# Binding along the strands of CcmA

A lysine stands at the end of a run of hydrophobic residues on one strand of our target, offering a positive charge beside a greasy surface. The target is CcmA from Cyclobacteriaceae, annotated as an integral membrane protein involved in cell shape determination.

The target sequence, possibly a single domain: MWTKETKIQAEMEMANSTSVFAPGLTIKGDIEAVSDIRIEGDVCGDVSTPKKVIIGISGNVEGDIKASEICVMGKVLGDVIVEGLARFTAEAKMRGKVYSEKIEIESGADMEVMVAKYKTYLNLEKENQTALHKSNPLINERLFDQPMAKMGE

The starting minibinder, 93 residues long: GESEEEREATLTLEFLEDDILVVTIPKKQEVKLKVKGDTVTLKILQGGDLYMVIKIEEASDVEVSRDENGNLVIRMKVTGNHFIYPEPVGAEQ

Computed backbone of the complex, before any changes:
Amino acid sequence: MWTKETKIQAEMEMANSTSVFAPGLTIKGDIEAVSDIRIEGDVCGDVSTPKKVIIGISGNVEGDIKASEICVMGKVLGDVIVEGLARFTAEAKMRGKVYSEKIEIESGADMEVMVAKYKTYLNLEKENQTALHKSNPLINERLFDQPMAKMGE
Amino acid sequence: GESEEEREATLTLEFLEDDILVVTIPKKQEVKLKVKGDTVTLKILQGGDLYMVIKIEEASDVEVSRDENGNLVIRMKVTGNHFIYPEPVGAEQ
């Protein structure tokens, strides 16, 4: 008799149930869940949940991840947007932006990221909804290079 | 106590109230700190090799200390909201 996730325990954890995507599974498309998500396969698309995301050692996500918190042991190419903790273990490989309130990086993690607080993501999202900004990168690069009178006037 | 080896090997960035950022760097990691104007650059080394670059813009009031475990603690006020790792981590080019 073996049901570690017995009926009673599963009911006690219903608000925190986990959707598991097994090794060898490939998904092209977005994942939206209301539960914790554990990814051990390949995902090409965005992942969204109000709960936790775990990218296992064999997991690979190419797309953006939105969650309350995340633990990355595998690979993520894209942005990670979490309300609280973003944790990257020693086996992790991460490229993109991390928006969170706290970031923990184990020694050995292969990280090339830009980091900002979660509130910054919310502010950027509001600006994108309401206004067409000058989104031309060349114009922005020129502004950064030239108008700094403080630099050498 | 807790997993001391894992905790001592974990770099932490934490955004606190009042625009405070605290970076905690394990005592085994060497760091080169550069403050130029409002930009703070942390080059973190492991075993003498560049491991990670952390760049913080619009920073001020930079304070450096050590905690009771010997970790380097860098506290600063940050009005900017974007940090850049301009150099790749890992050795393979």
């Amino acid at each position: 008799m073996w049901t570690k996730e017995t009926k009673i325990q599963a009911e006690m954890e219903m608000a925190n149930s986990t959707s598991v995507f097994a090794p060898g599974l490939t998904i092209k498309g977005d994942i939206e869940a209301v539960s914790d998500i554990r990814i051990e396969g390949d995902v090409c698309g965005d992942v969204s949940t109000p709960k936790k995301v775990i990218i296992g050692i064999s997991g690979n996500v190419e797309g953006d991840i939105k969650a309350s918190e995340i633990c990355v042991m595998g690979k993520v190419l894209g942005d990670v947007i979490v309300e609280g903790l973003a944790r990257f273990t020693a086996e992790a490989k991460m490229r993109g932006k991390v928006y969170s309130e706290k970031i923990e990086i184990e020694s050995g993690a292969d990280m090339e990221v830009m980091v900002a607080k979660y509130k910054t993501y919310l502010n950027l999202e509001k600006e994108n909804q309401t206004a067409l900004h000058k989104s031309n990168p060349l114009i922005n690069e020129r502004l950064f290079d030239q108008p700094m009178a403080k630099m050498g006037e | 106590g807790e997993s001391e080896e894992e905790r001592e090997a974990t770099l932490t960035l934490e955004f606190l109230e009042d625009d405070i950022l605290v970076v905690t760097i394990p005592k085994k990691q060497e760091v080169k700190l550069k403050v130029k104007g409002d930009t703070v650059t942390l080059k973190i080394l492991q075993g003498g090799d560049l491991y990670m670059v952390i760049k913080i813009e619009e920073a001020s009031d930079v304070e450096v200390s050590r905690d009771e475990n010997g970790n380097l603690v860098i506290r600063m006020k940050v009005t900017g909201n974007h940090f850049i790792y301009p150099e790749p981590v890992g050795a393979e080019q």

No experiment stands behind these structures or outcomes; all are computed predictions. Each candidate is compared with the parent, the best design so far.

## The first strand and its surroundings

In the starting model, binder L11, L13 and F15 form backbone hydrogen bonds with target I105, I103 and E101, respectively, pairing strand with strand.

Is T10K/E14R/Y51L favourable or unfavourable for binding? Strongly unfavourable, by prediction. In the parent, binder T10, E14 and Y51 lie against target E104, K102 and G108, respectively; the candidate cannot be placed reliably on the target. Arginine beside target K102 may cause charge repulsion, but three simultaneous substitutions leave the blame unassigned.

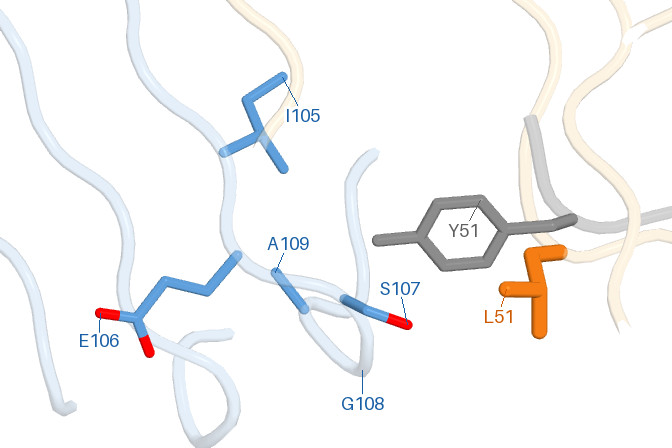
Y51L overlaid on the parent's pose near target S107, G108 and A109, with the old side chain gray, the new one orange and target residues blue. Dashes in these pictures mark polar contacts in a single prediction; the text follows the consensus of the predictions, so the two can differ.

What would you expect F15D to do to binding strength? Probably weaken it greatly. The ring of binder F15 rests against target E101, V115, A116 and K117, and with aspartate no convincing complex emerges. A short, charged side chain presumably cannot cover this largely nonpolar patch, and target E101 may repel it.

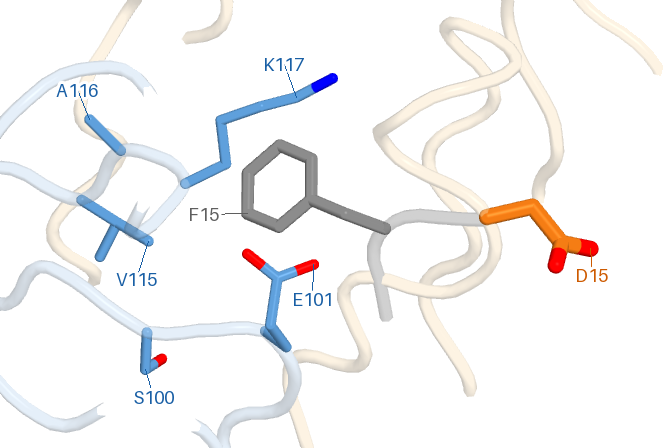
F15D overlaid on the parent's pose, beside target E101, V115, A116 and K117.

Does D19T make the binder stickier? No, it is predicted to be far less sticky. Binder D19 sits in a loop and only grazes target K117, yet threonine leaves the binding arrangement uncertain. Losing a negative charge near that lysine may matter, though so faint a contact hardly explains so large an effect.

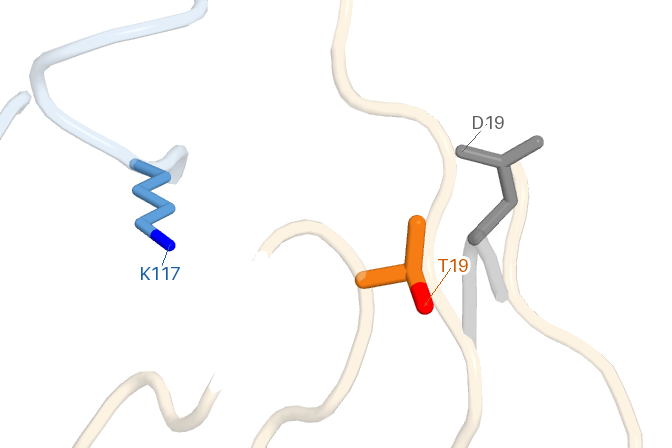
D19T beside target K117.

Is F15Q a favourable change? No, it is computed to be very unfavourable. Glutamine replaces the ring that covers target V115, A116 and K117, and again the binder finds no dependable position. Since glutamine is uncharged, the likelier problem shared with aspartate is the loss of a broad hydrophobic surface.

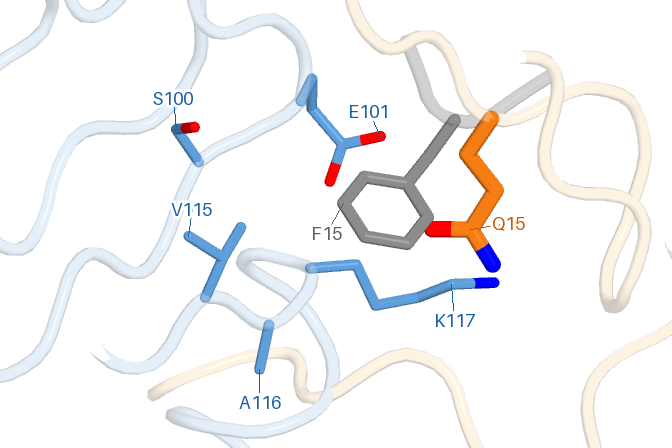
F15Q overlaid on the parent's pose, beside target E101, V115, A116 and K117.

Does L11E/L13V/E14D help or harm binding? It harms it greatly, in the prediction. The parent sets L11 against target I105, L13 against target I103 and E14 against target K102; the candidate has no trustworthy docking. It puts a charge beside an isoleucine and shortens two other contacting side chains, and any of these could contribute.

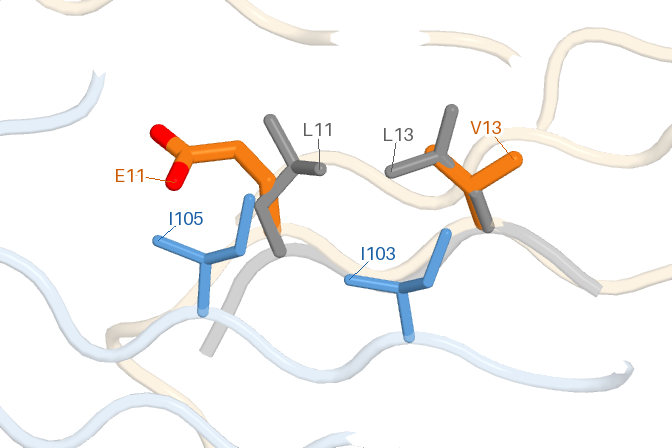
L11E and L13V overlaid on the parent's pose, opposite target I105 and I103.

What should we expect from A9R? Probably stronger binding. This position in the binder's first helix makes a backbone hydrogen bond with target S107 both before and after, so the contacts do not explain the gain. Attraction to nearby target E106 is one possibility. A9R is carried forward into the new parent.

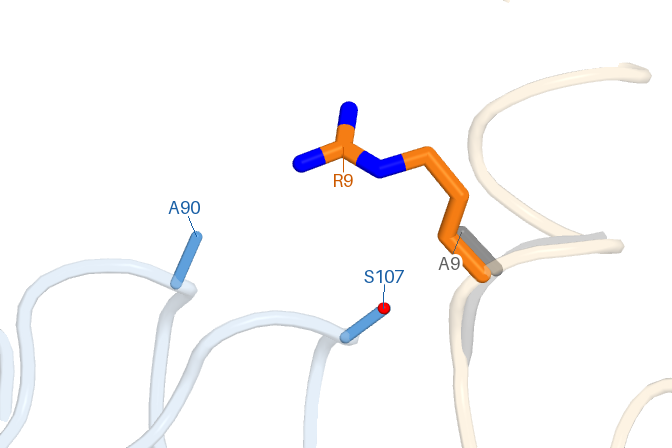
A9R with target A90 and S107.

Does F15L make the binder stickier? No, much less sticky, as modelled. Leucine keeps the backbone bond to target E101 and still touches target V115, A116 and K117. The partners are unchanged, so we can only infer that a flat aromatic ring covers them better than a smaller, branched side chain does.

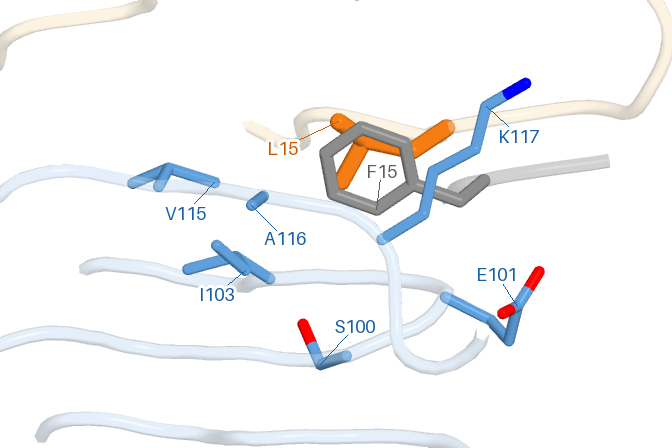
F15L among target E101, I103, V115, A116 and K117.

Would you call L11G favourable? No, the prediction is heavily unfavourable. Binder L11 meets target I105 through both backbone and side chain, whereas the glycine candidate yields no reliable complex. Glycine can make the same backbone bond in principle, but its flexibility probably unsettles the strand that presents it.

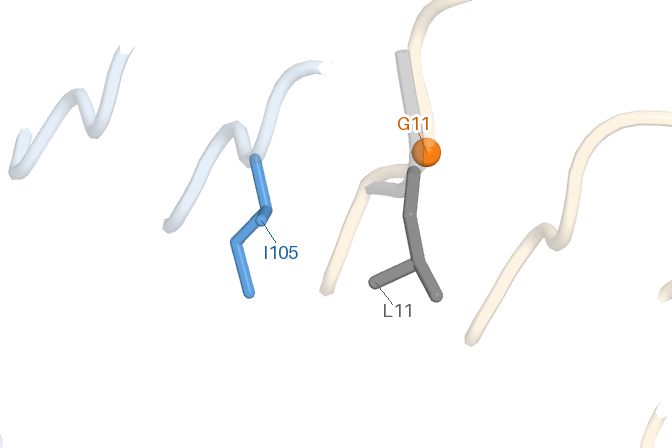
L11G overlaid on the parent's pose, next to target I105.

Is L13H favourable or unfavourable? Unfavourable by a wide predicted margin. Binder L13 bonds to the backbone of target I103 and nestles against target I103 and V115. With histidine, the binder's placement becomes uncertain, plausibly because a polar ring fits poorly between these aliphatic side chains.

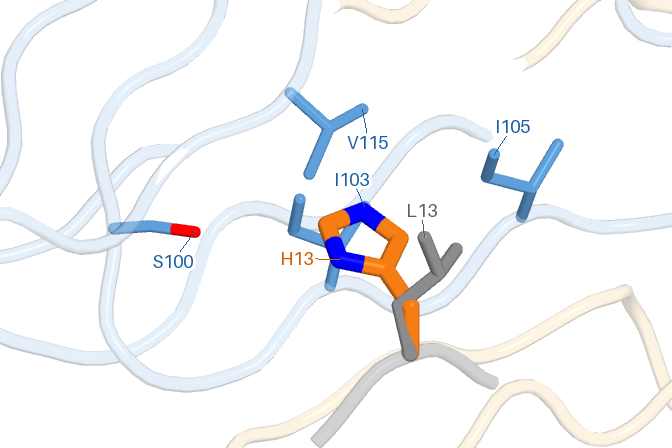
L13H overlaid on the parent's pose, near target I103, I105 and V115.

What do you expect T12F to do to binding? Probably weaken it. Binder T12 leans on target K102; phenylalanine contacts target E104 instead, while binder T10 gains a contact with target I105. The exchange apparently does not pay, perhaps because a compact, β-branched residue suits this strand position better than a bulky ring.

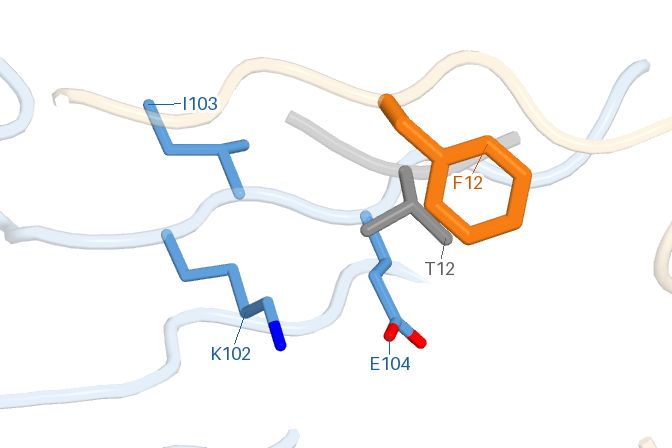
T12F opposite target K102, I103 and E104.

## Around target V113 and V115

Does I54A make the binder stickier? No, it is predicted to be less sticky. Binder I54, on the fifth strand, only brushes target I105, V113 and V115, and alanine makes no lasting contact. Isoleucine may fill space at the edge of the interface or support the binder's own fold. The parent still carries only A9R.

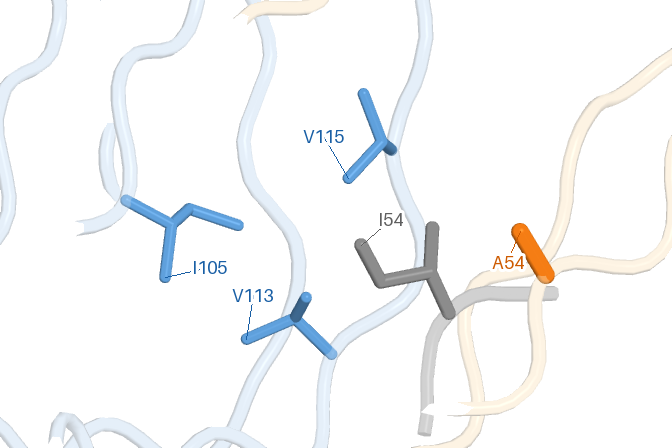
I54A near target I105, V113 and V115.

Is H82I a favourable change? Yes, highly favourable in the prediction. On the binder's eighth strand, H82 has no persistent target contact, while I82 lies against target V115 and hydrogen bonds to it backbone to backbone. Binder I84 also reaches that valine, and binder Y51 gains hydrogen bonds to the backbones of target G108 and A109. A hydrophobic, strand-favouring residue seems to settle a second stretch of strand pairing. This candidate becomes the parent.

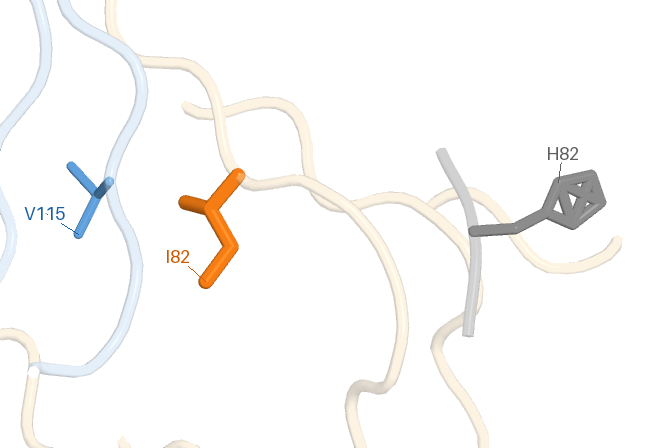
H82I beside target V115, with the previous binder overlaid on the new pose.

## The loops and strand edges

Is E2L/T12I/G47P favourable or unfavourable? Favourable, by prediction. Binder loop residues E2 and G47 make no sustained target contact, but L2 rests against target R87 and E104, and P47 against target G108. Binder I12 keeps threonine's contact with target K102.

Elsewhere, binder Q46 shifts its hydrogen bond from target S107 to the backbone of G108, and binder F83 gains target M148 and M151. Binder Y51 loses its contact with target S107 and its bond to the backbone of target E106. Added nonpolar contact may outweigh those losses, though no single substitution can claim the credit. All three pass into the parent.

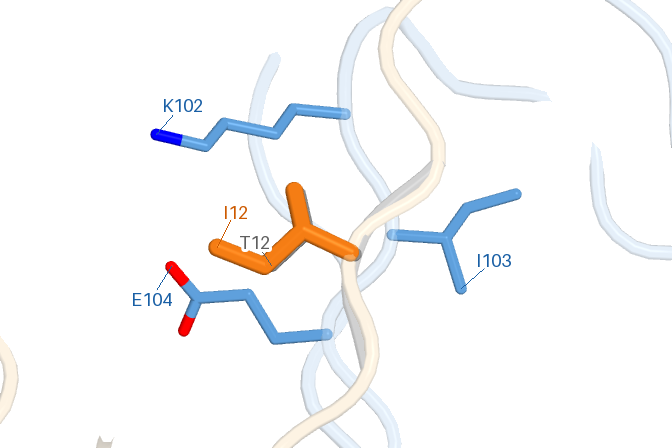
T12I near target K102, I103 and E104, with the previous binder overlaid on the new pose.

What would you expect N81Q to do to binding strength, if anything? Probably nothing. On the eighth strand, binder N81 just skims target M114, and the longer glutamine makes fuller contact, while binder F83 loses target M148. The gain and loss may cancel, and the parent stays.

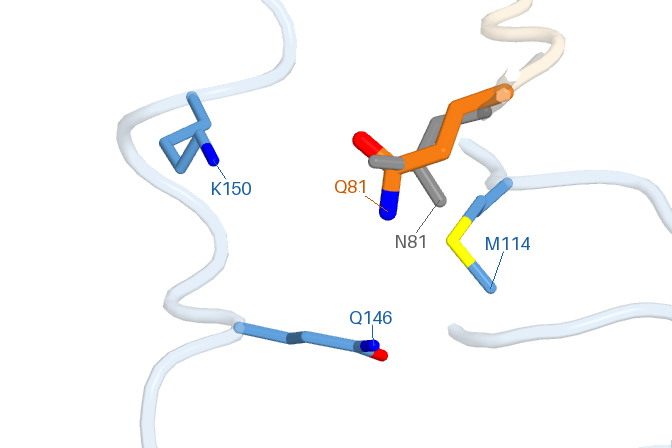
N81Q with target M114, Q146 and K150.

Does L11T/I12T/K55R make the binder stickier? No, about equally sticky, as computed. Binder T11 retains the backbone bond with target I105, and T12 still meets target K102. On the fifth strand, R55 gives up lysine's faint contact with target E153, and binder F83 loses target M148. Threonine favours strands, which may explain why position 11 accepts it here but does not accept glycine. These substitutions are not kept.

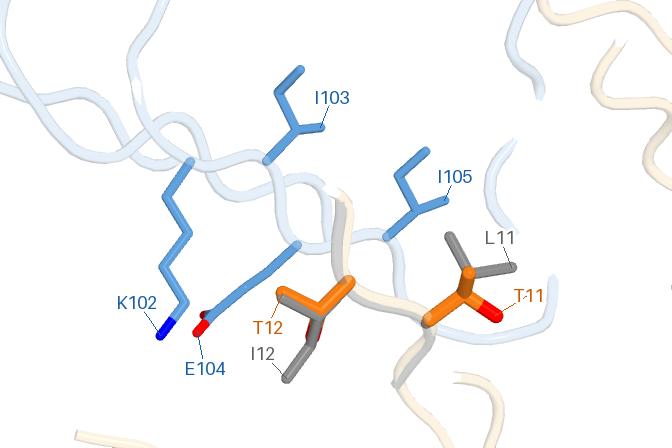
L11T and I12T opposite target K102, I103, E104 and I105.

## The whole interface

The best design carries E2L/A9R/T12I/G47P/H82I. Its interface is modelled with confidence, and it is predicted to bind far better than the start.

Its sequence: GLSEEERERTLILEFLEDDILVVTIPKKQEVKLKVKGDTVTLKILQPGDLYMVIKIEEASDVEVSRDENGNLVIRMKVTGNIFIYPEPVGAEQ

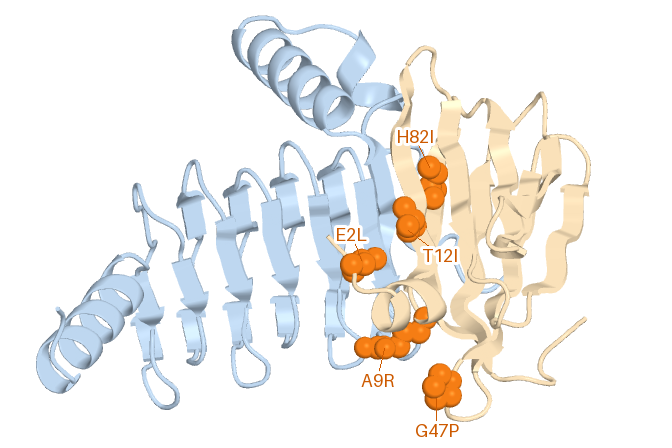
The final complex, with the target pale blue, the binder pale orange and side chains that differ from the start as orange spheres.

So what does this target want? The predictions favour backbone pairing along two stretches: binder L11, L13 and F15 with target I105, I103 and E101, and binder I82 and I84 with target V115 and V113. They favour an aromatic ring at binder position 15, aliphatic side chains at 13, 54 and 82, a strand-compatible residue such as leucine or threonine at 11, and a β-branched one at 12.

Around that core, they favour complementary charges: in the final model, binder R9 and D19 form salt bridges with target E106 and K117. Binder L2 and P47 add nonpolar contact, though their benefit is seen only together with I12. The predictions argue against polar residues at binder positions 13 and 15, even leucine at 15, glycine at 11, a bulky ring at 12, trimming I54 and removing the acid at 19.